# Fitting a minibinder to an IS110 family transposase

The surface this binder covers is a helix, a neighbouring strand and nearby loops, where exposed nonpolar side chains lie among charged ones. It belongs to an IS110 family transposase from Lactobacillales, possibly a single domain of that protein.

Target sequence: MSIVFGIDVSSRDSSVCVLQSGATREYKITNDTIGFKTLLIDLKEYAEHPQIILEATGVYSRRITRFLDEYDYDYVLLNPLERVWIL

Starting 93-residue minibinder: SQREKEVQAMMKLLQYFAEGILALEDNDPKLSKEYLQQAVKNLKKLSETEEAKEVERKVNKVKAGDGSDKEELKEVIKLQDEVVEPLFEEFIQ

Folding the sequences together gives this model.
């Protein structure tokens, strides 16, 4: 069963969209320790690590990637202007 | 399920707690108090300790618009963090 977390990272907060079996749910987190802990609660409910896709520009992803690295979650970081380079 | 309810409560606790902090930073103590009260409502679903009850009593005593309201809310935030942190750690074990 495939679970995808799509995260649109902004400067102060991030929008989280969870795609599971064709259904989606959405919520927002702050780009700080408390917001990242909220995300971790959700991620930890899945025995297999979900696929995590971050969409961010520049330095805005630095805090969330540091947090995900700390908890050993893999992710793909996409810059909208650089998306074609990853194909 | 009971686990799903606990997950929702824990996530809402953290989300409202974060919003309460942001509202205070934005110099809106009335909105901050409202968010922190919602955080406590979710905390009570997860903990019945005397420490959790003290947080509820303290946030409810804050009078938004009182000259001391921001400092009182900072104290509520600190106490709430001390209660929430061990719950979070236990929850993700």
């Amino acid at each position: 069963m495939s679970i995808v977390f799509g995260i649109d990272v902004s400067s102060r907060d991030s929008s989280v969209c969870v795609l599971q079996s064709g259904a989606t749910r959405e919520y927002k987190i702050t780009n700080d320790t408390i917001g990242f802990k909220t995300l971790l609660i959700d991620l930890k409910e899945y025995a297999e690590h979900p696929q995590i896709i971050l969409e961010a520009t520049g330095v805005y992803s630095r805090r969330i990637t540091r947090f995900l690295d700390e908890y050993d979650y893999d992710y793909v970081l996409l810059n909208p202007l650089e998306r074609v380079w990853i194909l | 399920s009971q686990r799903e309810k606990e997950v929702q409560a824990m996530m809402k606790l953290l989300q409202y707690f974060a919003e309460g902090i942001l509202a205070l930073e934005d110099n809106d103590p009335k909105l901050s108090k409202e968010y922190l009260q919602q955080a406590v409502k979710n905390l009570k679903k997860l903990s019945e300790t005397e420490e959790a009850k003290e947080v509820e009593r303290k946030v409810n005593k804050v009078k938004a618009g009182d000259g001391s309201d921001k400092e009182e809310l900072k104290e509520v935030i600190k106490l709430q963090d001390e209660v929430v942190e061990p719950l979070f750690e236990e929850f993700i074990q």

The binder's first and fourth helices meet the target helix carrying Ile34, Lys37, Thr38, Ile41 and Glu45, and the first also reaches Tyr27, Lys28 and Thr30 on the target strand. Every structure and binding outcome here is computed rather than measured. Each round substitutes binder residues in the working design, the best one so far.

## Round 1: Arg85 and Tyr91

Q: On helix 4, Glu85 forms a salt bridge with target Lys37, and Phe91 rests against target Ile41. How does a variant with arginine in place of Glu85 and tyrosine in place of Phe91 compare?

A: Its predicted affinity falls short of the working design's. Tyr91 keeps its contact, but Arg85 finds no steady partner, probably because it shares the lysine's positive charge.

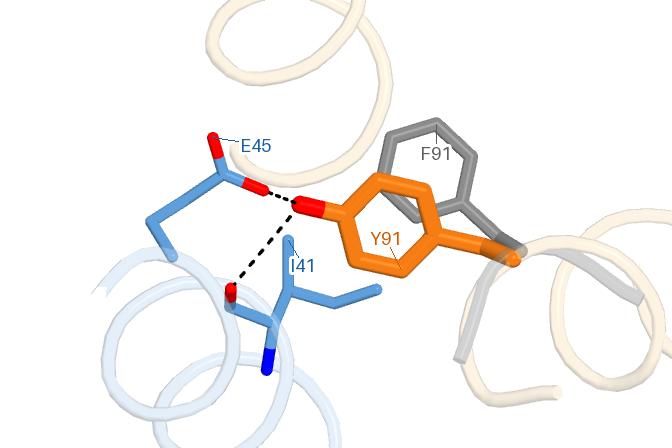
Tyrosine (orange) in place of Phe91 (gray), with target Ile41 and Glu45 (blue). Each close-up shows one of several predicted models, with close polar atoms joined by dashes; a bond that most other predictions lack is treated as absent in the text.

## Round 2: Lys54 and Met72

Q: Neither Glu54 (helix 3) nor Glu72 (helix 4) steadily touches the target. Do lysine in place of Glu54 and methionine in place of Glu72 make the binder less effective?

A: Yes, in the prediction. Binder Leu14 and Ile92 gain contact with target Ile41, while helix 1 loses packing against target Ile34 and Thr30. The contacts do not explain this shift.

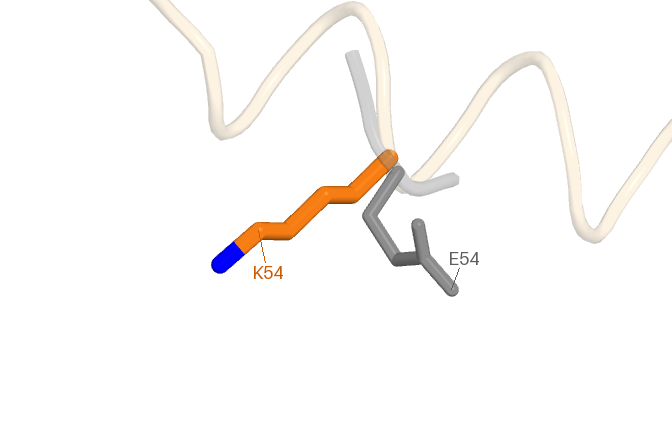
Lysine in place of Glu54, with the old binder laid onto the new pose and no target residue nearby.

## Round 3: Lys3 and Ser21

Q: On helix 1, Arg3 forms a salt bridge with target Glu45, and Ile21 grazes target Ile34. With lysine in place of Arg3 and serine in place of Ile21, is binding tighter, looser or the same?

A: Far looser, as modelled. Lys3 only brushes the glutamate, and Ser21 holds no contact. Positive charge alone may be insufficient, though the lost nonpolar side chain could also matter.

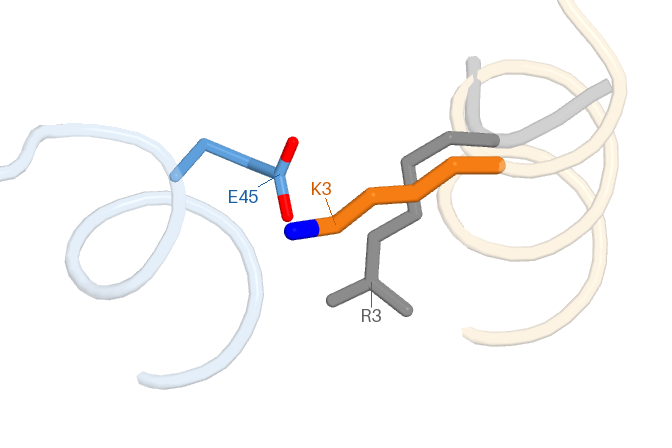
Lysine in place of Arg3, with target Glu45.

## Round 4: Met18 and Tyr88

Q: Ala18 (helix 1) sits against target Thr30 and Ile34, and Phe88 (helix 4) against target Lys37 and Ile41. How do methionine in place of Ala18 and tyrosine in place of Phe88 fare?

A: Predicted binding falls far below the working design's, and the binder cannot be placed reliably. Crowding by methionine and burial of tyrosine's hydroxyl are both plausible causes.

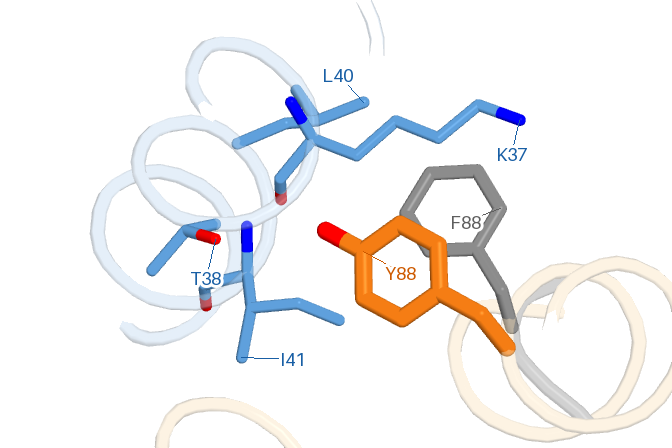
Tyrosine in place of Phe88, laid onto the earlier pose beside target Lys37, Thr38, Leu40 and Ile41.

## Round 5: Asp3 and Tyr88

Q: Binder Arg3 pairs with target Glu45, while Phe88 covers target Lys37 and Ile41. Do aspartate in place of Arg3 and tyrosine in place of Phe88 weaken binding?

A: Yes, greatly, according to the prediction, which yields no dependable arrangement. Aspartate may repel the glutamate. Tyr88 is again suspect, but has not been tried alone.

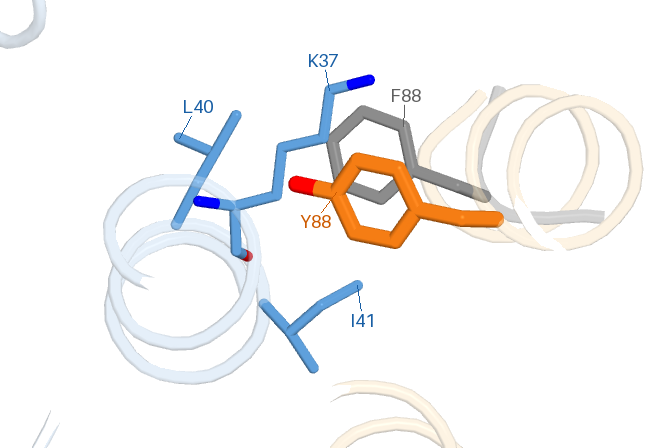
Tyrosine in place of Phe88, laid onto the earlier pose beside target Lys37, Leu40 and Ile41.

## Round 6: Gln3 and Tyr85

Q: Binder Arg3 and Glu85 bridge to target Glu45 and Lys37, respectively. What is the verdict on glutamine in place of Arg3 and tyrosine in place of Glu85?

A: Much looser predicted binding, with the binder's position uncertain. Neutral side chains cannot form these salt bridges, which probably accounts for the loss.

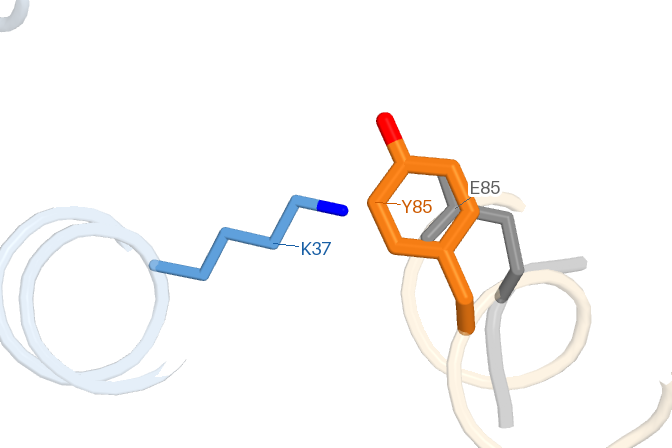
Tyrosine in place of Glu85, laid onto the earlier pose beside target Lys37.

## Round 7: Lys22 and Leu91

Q: Leu22 (helix 1) touches target Thr30, and Phe91 touches target Ile41. How do lysine in place of Leu22 and leucine in place of Phe91 measure up?

A: The variant trails the working design in computed affinity. Lys22 lies against target Arg12, Leu91 keeps its contact, and binder Val7 gains target Ile41. Binder Gln15, however, loses its hydrogen bond to the backbone of target Lys28. That loss, or the adjacent positive charges, may be responsible.

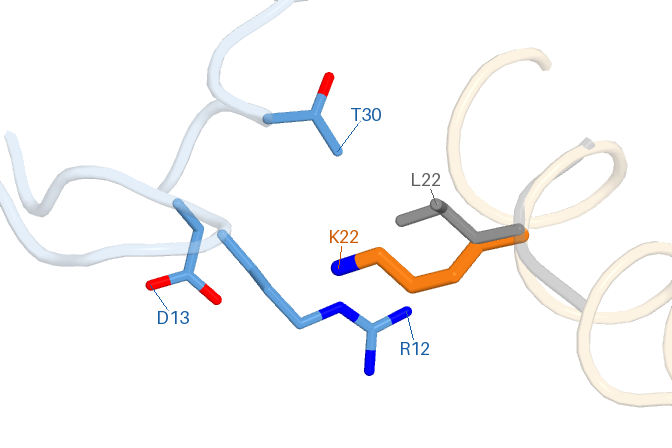
Lysine in place of Leu22, with target Arg12, Asp13 and Thr30.

## Round 8: Gln11 and Trp92

Q: Met11 (helix 1) nestles among target Tyr27, Thr38, Ile41 and Asp42, while Ile92 (helix 4) meets target Leu40. Do glutamine in place of Met11 and tryptophan in place of Ile92 impair binding?

A: Yes, severely, as predicted here, and no trustworthy pose emerges. Glutamine may be too polar for methionine's niche, or tryptophan too bulky for its site.

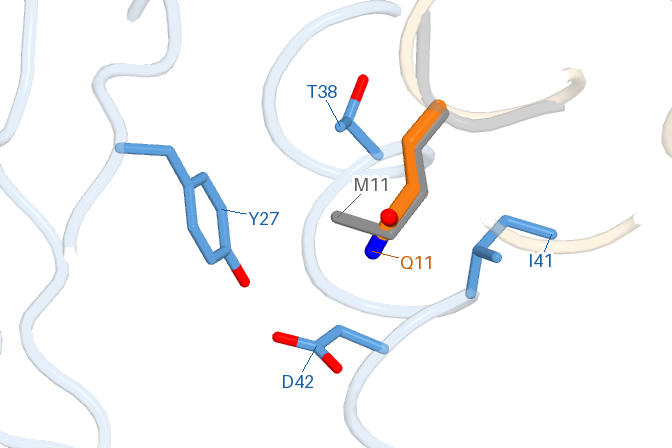
Glutamine in place of Met11, laid onto the earlier pose beside target Tyr27, Thr38, Ile41 and Asp42.

## Round 9: Tyr11 and Asn22

Q: Binder Met11 fills that same niche, and Leu22 meets target Thr30. With tyrosine in place of Met11 and asparagine in place of Leu22, is binding tighter, looser or unchanged?

A: Far looser by computation, with no reliable placement. The niche may prefer a flexible nonpolar chain to either glutamine or tyrosine, although Asn22 could contribute.

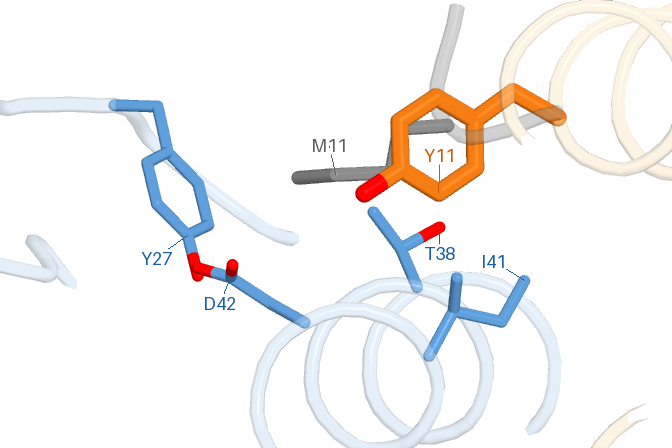
Tyrosine in place of Met11, with target Tyr27, Thr38, Ile41 and Asp42.

## Round 10: Ala79 and His80

Q: Leu79 and Gln80, on helix 4, make no lasting target contact. How do alanine in place of Leu79 and histidine in place of Gln80 compare?

A: The variant is predicted to outperform the working design, and both substitutions carry forward. Neither new residue steadily touches the target, so the contacts leave the gain unexplained.

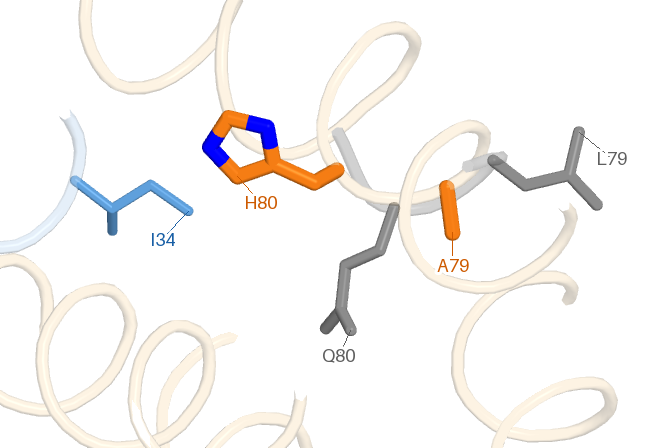
Alanine in place of Leu79 and histidine in place of Gln80, with target Ile34.

## Round 11: Leu18 and Asp22

Q: Binder Ala18 meets target Thr30 and Ile34, and Leu22 shares that threonine. Do leucine in place of Ala18 and aspartate in place of Leu22 make the binder less effective?

A: Yes, far less in the model, which leaves the pose unresolved. Leucine may overfill a tight space, and aspartate removes nonpolar surface.

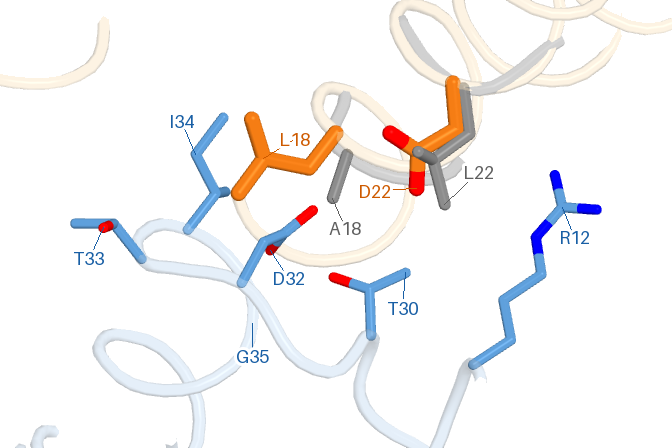
Leucine in place of Ala18 and aspartate in place of Leu22, laid onto the earlier pose near target Arg12, Thr30, Asp32 and Ile34.

## Round 12: Asn18 and Asn19

Q: Binder Ala18 rests on target Thr30 and Ile34, and its neighbour Glu19 skims the threonine. What is the verdict on asparagine in place of both Ala18 and Glu19?

A: Much looser modelled binding. Asn18 hydrogen-bonds to the threonine and keeps the isoleucine contact, but binder Leu14 loses target Ile34 and Thr38, and binder Leu22 loses target Thr30. The new bond apparently cannot repay the disturbed packing.

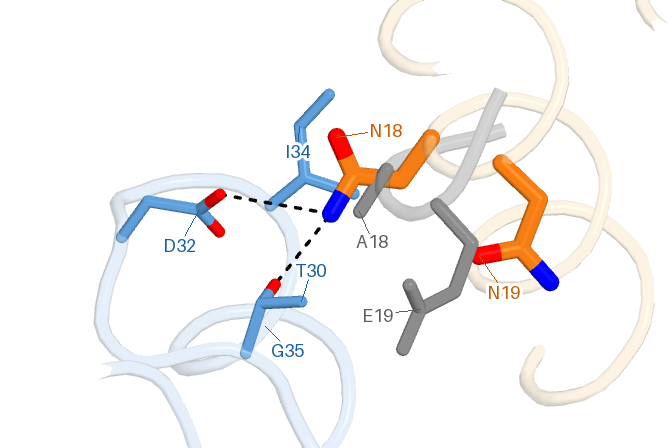
Asparagine in place of Ala18 and Glu19, with target Thr30, Asp32, Ile34 and Gly35.

## Round 13: Phe14 and Val21

Q: On helix 1, Leu14 contacts target Ile34, Lys37 and Thr38, while Ile21 just reaches that isoleucine. How do phenylalanine in place of Leu14 and valine in place of Ile21 fare?

A: They surpass the working design in predicted affinity, and both are kept. Phe14 lies against target Lys37 and Ile41, Val21 settles onto target Ile34, and binder Met11 and Gln15 gain backbone hydrogen bonds to target Thr38. Together, the substitutions seem to seat the helix more snugly.

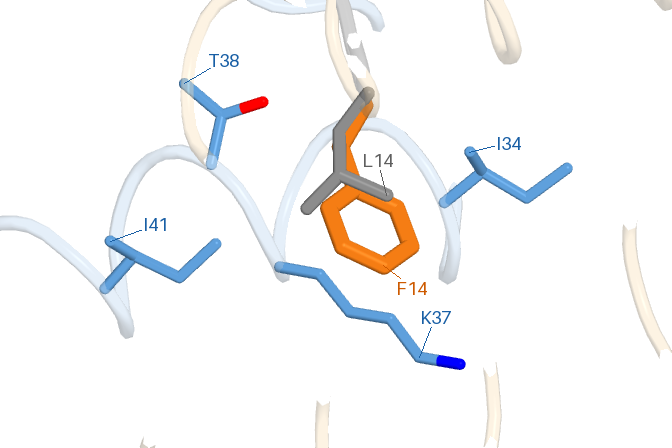
Phenylalanine in place of Leu14, with target Ile34, Lys37, Thr38 and Ile41.

## Round 14: Glu37 and Asp85

Q: Binder Gln37 (helix 2) has no steady target partner, whereas Glu85 pairs with target Lys37. Do glutamate in place of Gln37 and aspartate in place of Glu85 weaken binding?

A: No, expected binding is about equal, and the working design stays. Asp85 preserves the salt bridge, suggesting that charge matters more than length here.

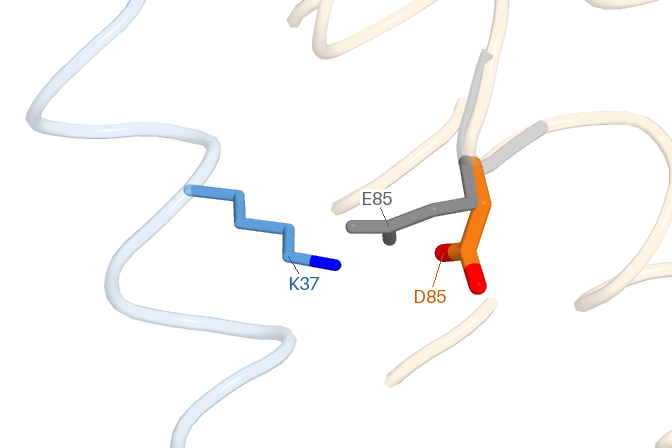
Aspartate in place of Glu85, with target Lys37.

## Round 15: Val14 and Asn26

Q: Binder Phe14 covers target Lys37 and Ile41, and Asp26 (helix 1) forms a salt bridge with target Arg12. With valine in place of Phe14 and asparagine in place of Asp26, is binding tighter, looser or the same?

A: Looser, the prediction says. Val14 touches target Ile34, Lys37, Thr38 and Ile41, but the salt bridge disappears, as does binder Met11's backbone hydrogen bond. Either loss could outweigh the wider contact.

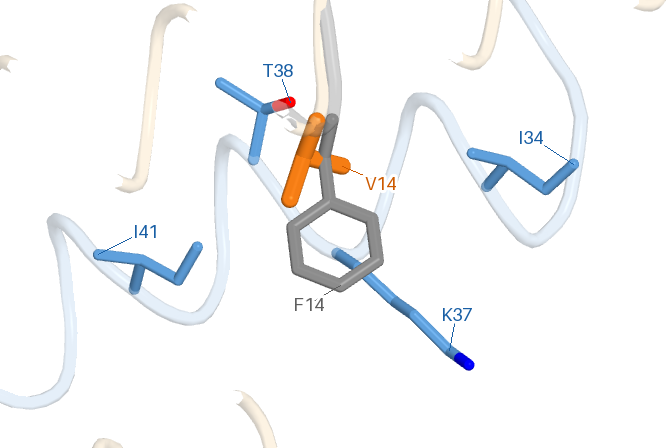
Valine in place of Phe14, with target Ile34, Lys37, Thr38 and Ile41.

## Round 16: Gly12 and Gly18

Q: On helix 1, Lys12 holds no target contact, while Ala18 meets target Thr30 and Ile34. How does glycine in place of both Lys12 and Ala18 compare?

A: Predicted affinity closely matches that of the working design, which is retained. Gly18 only grazes alanine's partners, but binder Glu19 now leans on target Thr30, perhaps compensating.

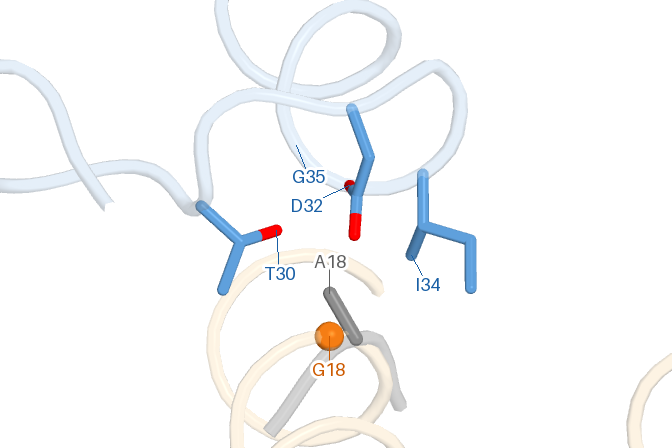
Glycine in place of Ala18, with target Thr30, Asp32, Ile34 and Gly35.

## The resulting design

The best design carries Phe14, Val21, Ala79 and His80. It is predicted to bind far better than the start, with a confidently modelled interface.

Final sequence: SQREKEVQAMMKLFQYFAEGVLALEDNDPKLSKEYLQQAVKNLKKLSETEEAKEVERKVNKVKAGDGSDKEELKEVIKAHDEVVEPLFEEFIQ

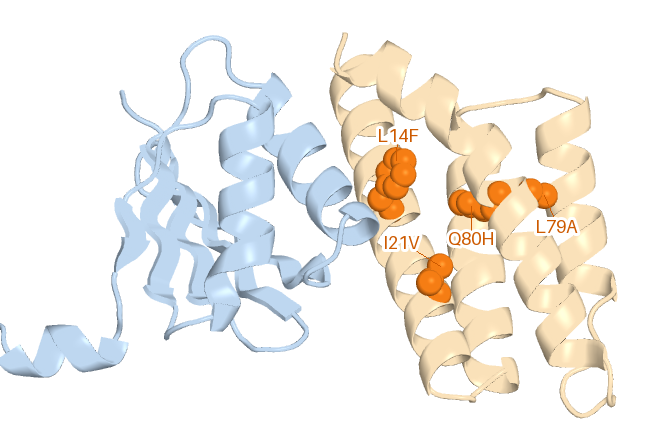
The final complex, with the target pale blue, the binder pale orange and the substituted side chains as orange spheres.

## What this target wants

The predictions favor nonpolar packing along the target helix. Binder Met10, Met11, Phe14, Phe88 and Phe91 gather around target Ile41, binder Phe17, Ala18 and Val21 cover target Ile34, and binder Ile92 meets target Leu40 and Lys44. Binder Gln15 adds hydrogen bonds to target Lys28 and Thr38.

They also favor complementary charges on the binder: Arg3 for target Glu45, Asp26 for target Arg12, and either acidic residue at position 85 for target Lys37.

Because substitutions come in pairs, individual preferences remain inferences. The predictions lean toward flexible methionine at binder position 11, phenylalanine at 14 together with valine at 21, and a small residue at 18. They argue against enlarging position 18, putting polar groups at 11, 22 or 88, and neutralizing or reversing the charges that form salt bridges.